# A nanobody against the DNJ-2 J domain

The starting design was a 125-residue nanobody resting across a largely helical face of the J domain of DnaJ homolog dnj-2 from Caenorhabditis elegans.

Target: NCYDVLEVNREEFDKQKLAKAYRALARKHHPDRVKNKEEKLLAEERFRVIATAYETLKDDEAKTNYDYYL

Starting nanobody: EVQLLESGGGLVQPGGSLRLSCAASGFTFDDYSMSWVRQAPGKGPEWVSGIYPMTDITYYARSVKGRFTISRDNSKNTLYLQMNSLRAEDTAVYYCARVRYFAHGGRFQQRLDYRGQGTLVTVSS

Predicted complex (target, then binder):
């Protein structure tokens, strides 16, 4: 789920902690870190998942809808 | 009020280069995904390139990868598209867009929140 992807606590949710976690993951999983074409494609997909999780949880409306079905 | 204003379009020969700009206002520029979308005459919109929030991580349509480079300058609230090795098929109106990606029901979805008026790029001899 999005909280697991970003490694943040749902019960102690805080937008500042969310942004910090996202930036840390962006540094760690940056697709430019990989040379192999196949591994780079996997890294690009992994980061798309990370970025989508961030955008889902940072927006109040999207987060409310996401949490409802979780 | 969110405003997006594209510029830099024009007439260029095949093999040439252009740099498009998009001046953004009315929102925290660094915190949103931004994209370029183009529409050729008589065709539907085609997504070209995007850049993720708060990072320099970019992504491209297969048709432009290796030729186009998206970037942004957060101090100027400006999105750029550097277009190299232009082809006739790149002729289109290019739009700057603010995009949201979100998970819903286990699926990734996207929505274009806002789009500018566009800037025309014509690649012709």

Numbering runs sequentially along each chain, not by an antibody scheme. In CDR1, Asp31 formed a salt bridge with target Lys58, and Ser33 hydrogen-bonded to target Glu55. CDR2 covered the target's Tyr22, Phe47 and Tyr54, while CDR3 stretched from target Arg48 to Tyr69.

All structures and binding effects here are computed estimates that only experiments could confirm. Each design was compared with its parent, the best design up to that point.

## Arginine 100 to glutamine, alanine 103 to valine

Together, these CDR3 replacements were predicted to tighten binding. Gln100 exchanged arginine's salt bridge with target Asp59 for a hydrogen bond. Val103 kept alanine's backbone hydrogen bond to target Thr56 and its contact with Tyr66, and also reached Cys2. The extra nonpolar contact may have helped, though neither replacement was tested alone. Both were carried forward.

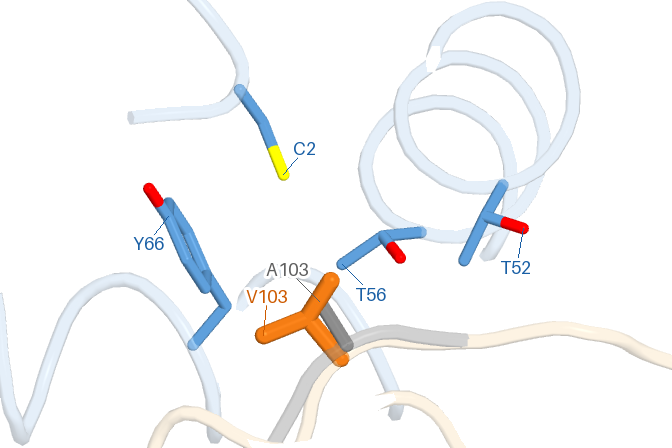
Alanine 103 (gray) to valine (orange), with target Cys2, Thr52, Thr56 and Tyr66 (blue). In every panel, a dashed line is a polar contact in that particular model; only those that persist from model to model count as bonds in the text.

## Proline 53 to valine, methionine 54 to tryptophan

Modelled recognition of the target was far poorer. In the parent's CDR2, Pro53 lay against target Tyr22, Tyr54 and Glu55, and Met54 against Ala19, Tyr22, Arg23 and Tyr54. The variant could not be placed reliably, so its contacts were unknown. Losing proline's rigidity or crowding the site with tryptophan were both plausible causes.

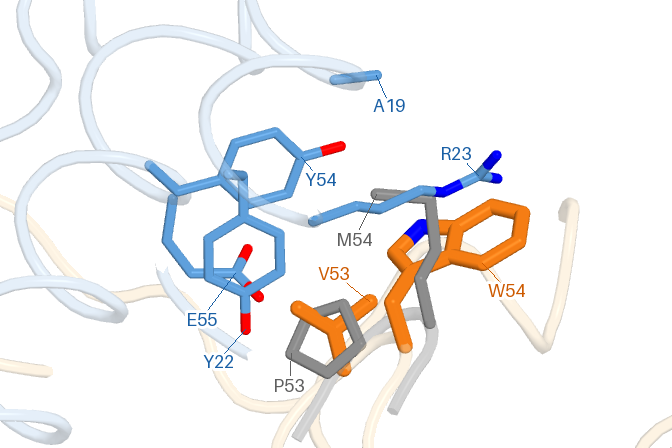
Proline 53 to valine and methionine 54 to tryptophan, with target Ala19, Tyr22, Arg23, Tyr54 and Glu55.

## Tyrosine 101 to histidine

This replacement made for a better predicted binder. His101 in CDR3 preserved tyrosine's packing against target Thr52 and Glu55, and added hydrogen bonds to Glu55 through both side chain and backbone. The smaller ring probably placed a donor where the carboxylate could use it. This design became the parent.

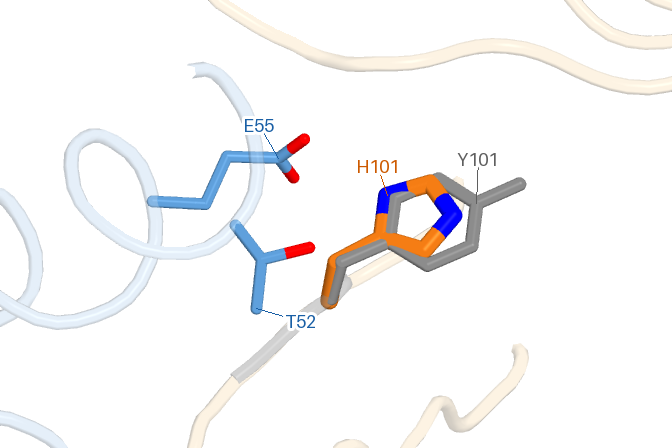
Tyrosine 101 to histidine, with target Thr52 and Glu55.

## Phenylalanine 102 to histidine

The variant was computed to bind about as well as its parent. Phe102 in CDR3 had rested on target Thr56, whereas histidine hydrogen-bonded to the backbone of target Glu55 and touched Asp59 and Ala62. Trading nonpolar contact for polar contact apparently gained nothing, and phenylalanine stayed.

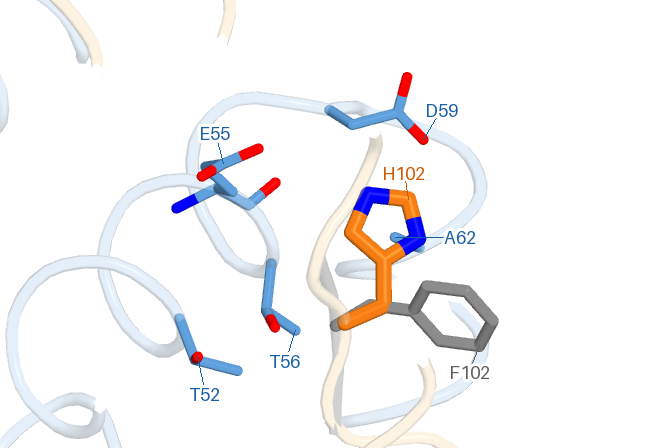
Phenylalanine 102 to histidine, with target Thr52, Glu55, Thr56, Asp59 and Ala62.

## Threonine 55 to glutamine, histidine 104 to methionine

Modelled with the target, this design seemed a much weaker binder. The longer Gln55 in CDR2 lay on target Ala26 instead of Tyr22. In CDR3, His104 had grazed target Asn65 and Tyr69, and methionine grazed only Asn65. The hydrogen bond from binder Asp56 to target His30 also vanished, along with some packing by binder Met54 and Val103. This suggested a wider disturbance, which could not be assigned to either replacement.

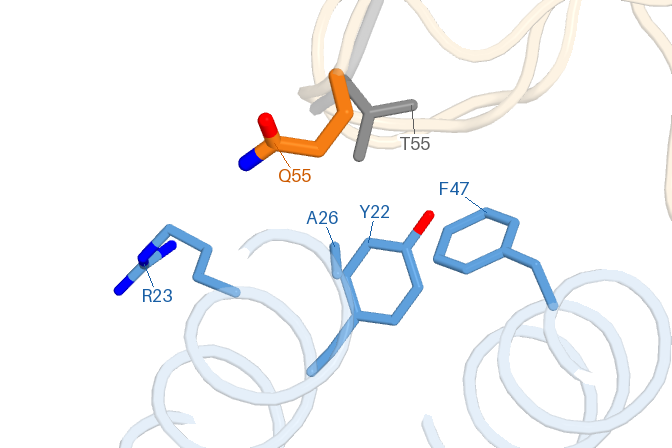
Threonine 55 to glutamine, with target Tyr22, Arg23, Ala26 and Phe47.

## Proline 53 to alanine, phenylalanine 108 to proline

These replacements were expected to leave binding about the same. Ala53 kept the backbone hydrogen bond to target Tyr22 but lost proline's packing. In CDR3, Phe108 had covered target Arg48, Val49 and Thr52, while proline reached only Arg48. Binder Asp31 also lost its salt bridge. The contacts did not explain why these losses were tolerated, and the parent was retained.

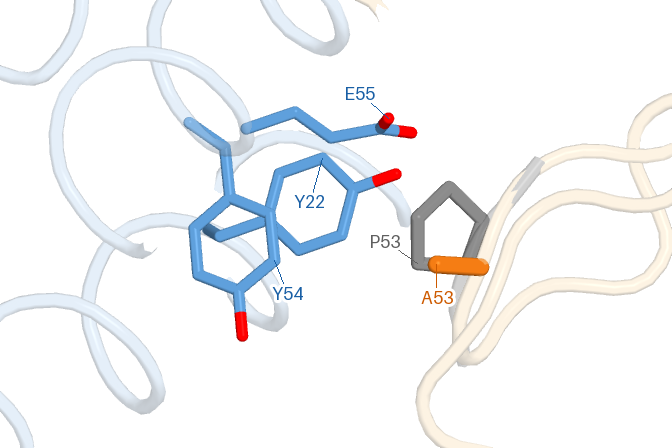
Proline 53 to alanine, with target Tyr22, Tyr54 and Glu55.

## Histidine 101 to leucine, phenylalanine 108 to tryptophan

Predicted recognition was far poorer in this variant. Leu101 added contact with target Ala51, but its side chain could not hydrogen-bond to Glu55. Trp108 stayed on target Val49 and Thr52 but left Arg48. Binder Asp56 also came close to target Asp32, a potentially repulsive pairing. Any of these could have contributed.

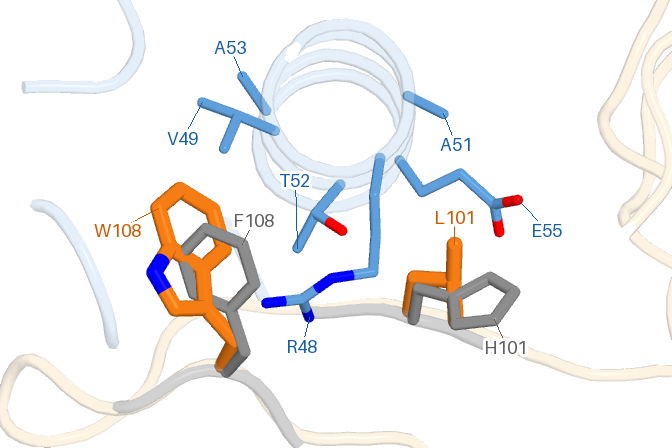
Histidine 101 to leucine and phenylalanine 108 to tryptophan, with target Arg48, Val49, Ala51, Thr52, Ala53 and Glu55.

## Tyrosine 32 to glutamate, proline 53 to phenylalanine

This pair made for a far worse predicted binder. Tyr32 in CDR1 had only brushed target Lys58, while Pro53 had fitted against target Tyr22, Tyr54 and Glu55. No dependable bound arrangement emerged. Since alanine had been tolerated at 53, and designs carrying valine or phenylalanine had not, space there may be limited, although each came with a second replacement.

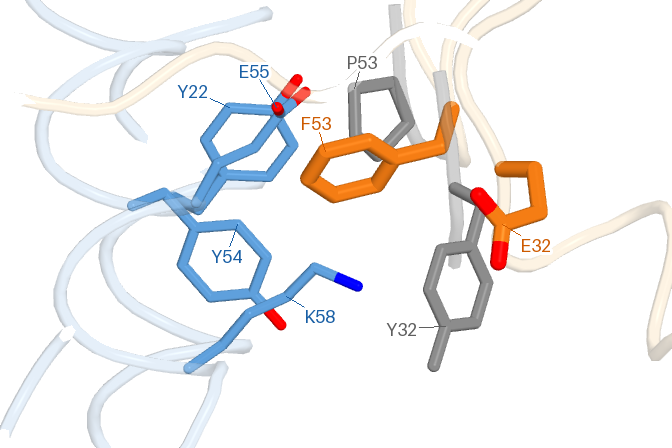
Tyrosine 32 to glutamate and proline 53 to phenylalanine, with target Tyr22, Tyr54, Glu55 and Lys58.

## Phenylalanine 108 to aspartate

The variant roughly matched its parent in computed binding. Asp108 formed a salt bridge with target Arg48 and kept contact with Thr52, but gave up Val49. The charge pairing plausibly offset the lost hydrophobic packing. The replacement was not kept.

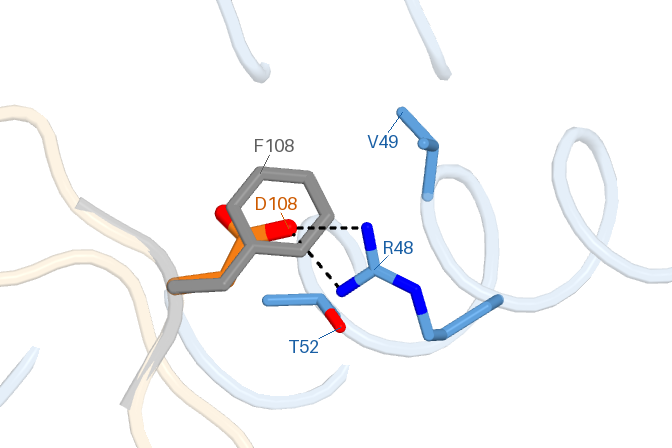
Phenylalanine 108 to aspartate, with target Arg48, Val49 and Thr52.

## Aspartate 30 to tryptophan, isoleucine 57 to methionine

In the modelled complex, this design appeared a weaker binder. Asp30 in CDR1 had made no stable contact, and tryptophan merely skimmed target Arg23. In CDR2, Met57 kept isoleucine's contacts with target Pro31 and Phe47 but exchanged His30 for Glu44, while binder Pro53 lost its packing against target Tyr22. Branched isoleucine may seat this loop better, though the tryptophan could also have been responsible.

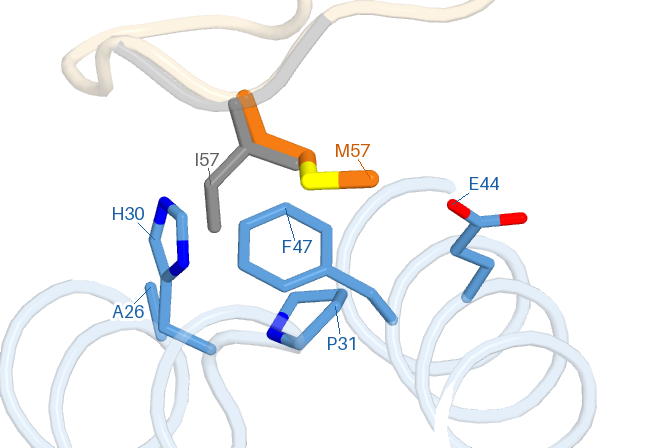
Isoleucine 57 to methionine, with target Ala26, His30, Pro31, Glu44 and Phe47.

## Phenylalanine 102 to tyrosine, arginine 107 to glutamine

These CDR3 replacements were predicted to make little difference to binding. Tyr102 traded packing against target Thr56 for glancing contact with Thr52, Thr56 and Ala62. Neither arginine nor glutamine at 107 engaged the target steadily, so probably little was at stake. The parent stood.

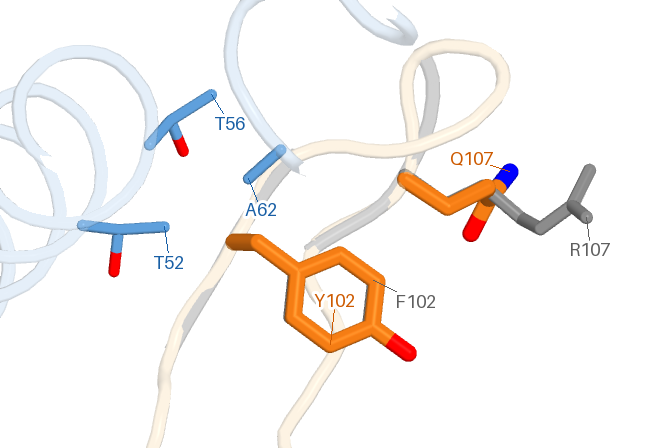
Phenylalanine 102 to tyrosine and arginine 107 to glutamine, with target Thr52, Thr56 and Ala62.

## Histidine 101 to leucine

With this replacement alone, computed recognition was poorer. Leucine lay against target Ala51, Thr52 and Glu55 and kept the backbone hydrogen bond, but lost histidine's side-chain bond to Glu55. Binder Asp56 also lost its bond to target His30. A well-placed donor thus seemed more valuable here than extra nonpolar surface. The drop was smaller than when Trp108 accompanied it, implying that tryptophan had added its own cost.

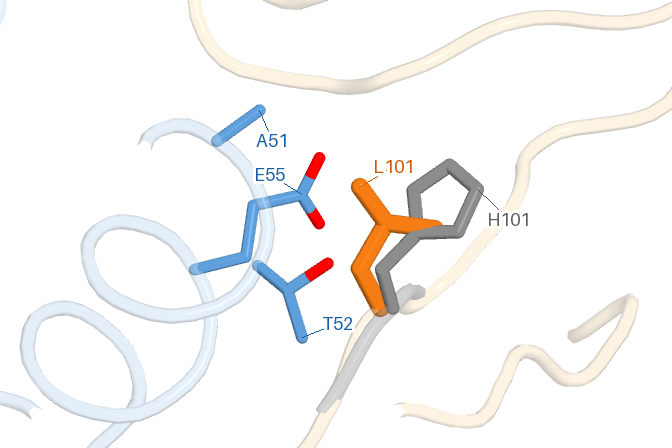
Histidine 101 to leucine, with target Ala51, Thr52 and Glu55.

## Phenylalanine 102 to serine

Serine made for an essentially unchanged binder in the prediction. Where phenylalanine had leaned on target Thr56, it only brushed Thr52, Thr56 and Ala62. The aromatic ring therefore seemed to contribute little, though it remained in the parent.

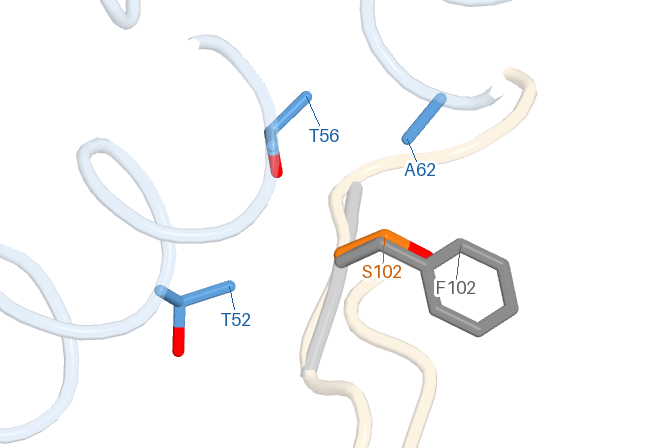
Phenylalanine 102 to serine, with target Thr52, Thr56 and Ala62.

## Phenylalanine 102 to tyrosine

This variant was expected to be about as good a binder as the parent. Tyrosine again replaced the packing against target Thr56 with light contacts, and its hydroxyl found no steady partner on the target. This fitted a permissive position, and the replacement was not adopted.

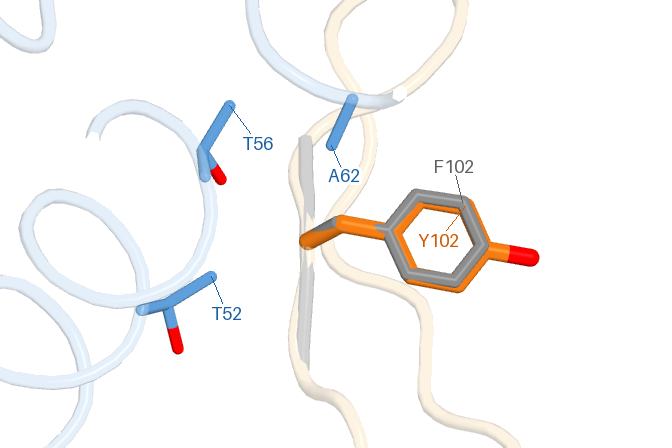
Phenylalanine 102 to tyrosine, with target Thr52, Thr56 and Ala62.

## Glycine 105 to arginine, phenylalanine 108 to methionine

As modelled, this design seemed a stronger binder. Gly105 in CDR3 had made no lasting contact, whereas arginine lay against target Tyr69 and hydrogen-bonded to it. Flexible Met108 covered target Arg48, Val49 and Thr52, as phenylalanine had, and binder Gln100 gained packing against target Asp59. Arginine's long reach offered a plausible explanation, but its effect was not separated from methionine's. Both were kept.

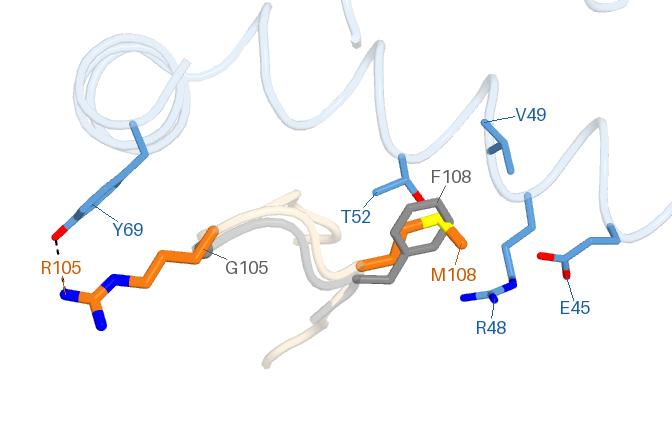
Glycine 105 to arginine and phenylalanine 108 to methionine, with target Glu45, Arg48, Val49, Thr52 and Tyr69.

## The resulting design and the target's preferences

The best design carried Gln100, His101, Val103, Arg105 and Met108, all in CDR3. It was predicted to bind far better than the starting nanobody, with a confidently modelled interface.

Final nanobody: EVQLLESGGGLVQPGGSLRLSCAASGFTFDDYSMSWVRQAPGKGPEWVSGIYPMTDITYYARSVKGRFTISRDNSKNTLYLQMNSLRAEDTAVYYCARVQHFVHRGRMQQRLDYRGQGTLVTVSS

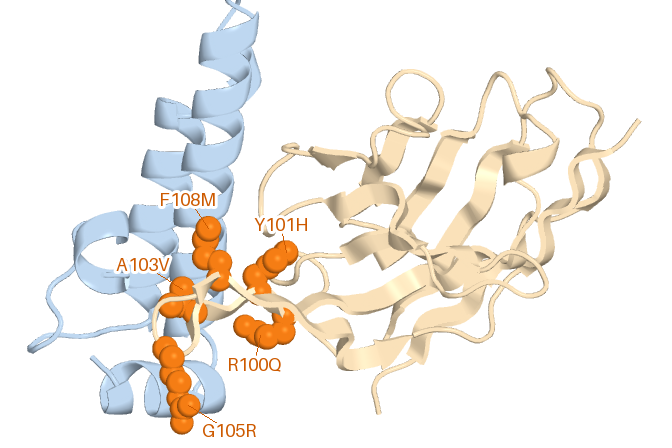
The final complex, with the target pale blue, the binder pale orange and the replaced side chains as orange spheres.

In the binder's CDR3, the predictions most directly favored a compact hydrogen-bond donor at 101, facing target Glu55. Paired replacements supported glutamine at 100 beside target Asp59, a small branched hydrophobe at 103 against target Cys2 and Tyr66, and arginine at 105 reaching target Tyr69. Position 108 accepted either nonpolar packing or a salt bridge with target Arg48, and 102 tolerated every side chain tried.

Elsewhere, the predictions favored keeping the polar Asp31 and Ser33 of CDR1 and the close-fitting CDR2: a small residue at 53, methionine at 54, threonine at 55, aspartate at 56 for target His30, and isoleucine at 57. They argued against leucine at 101, probably against tryptophan at 108 and, on the evidence of paired replacements only, against bulkier or longer side chains in CDR2.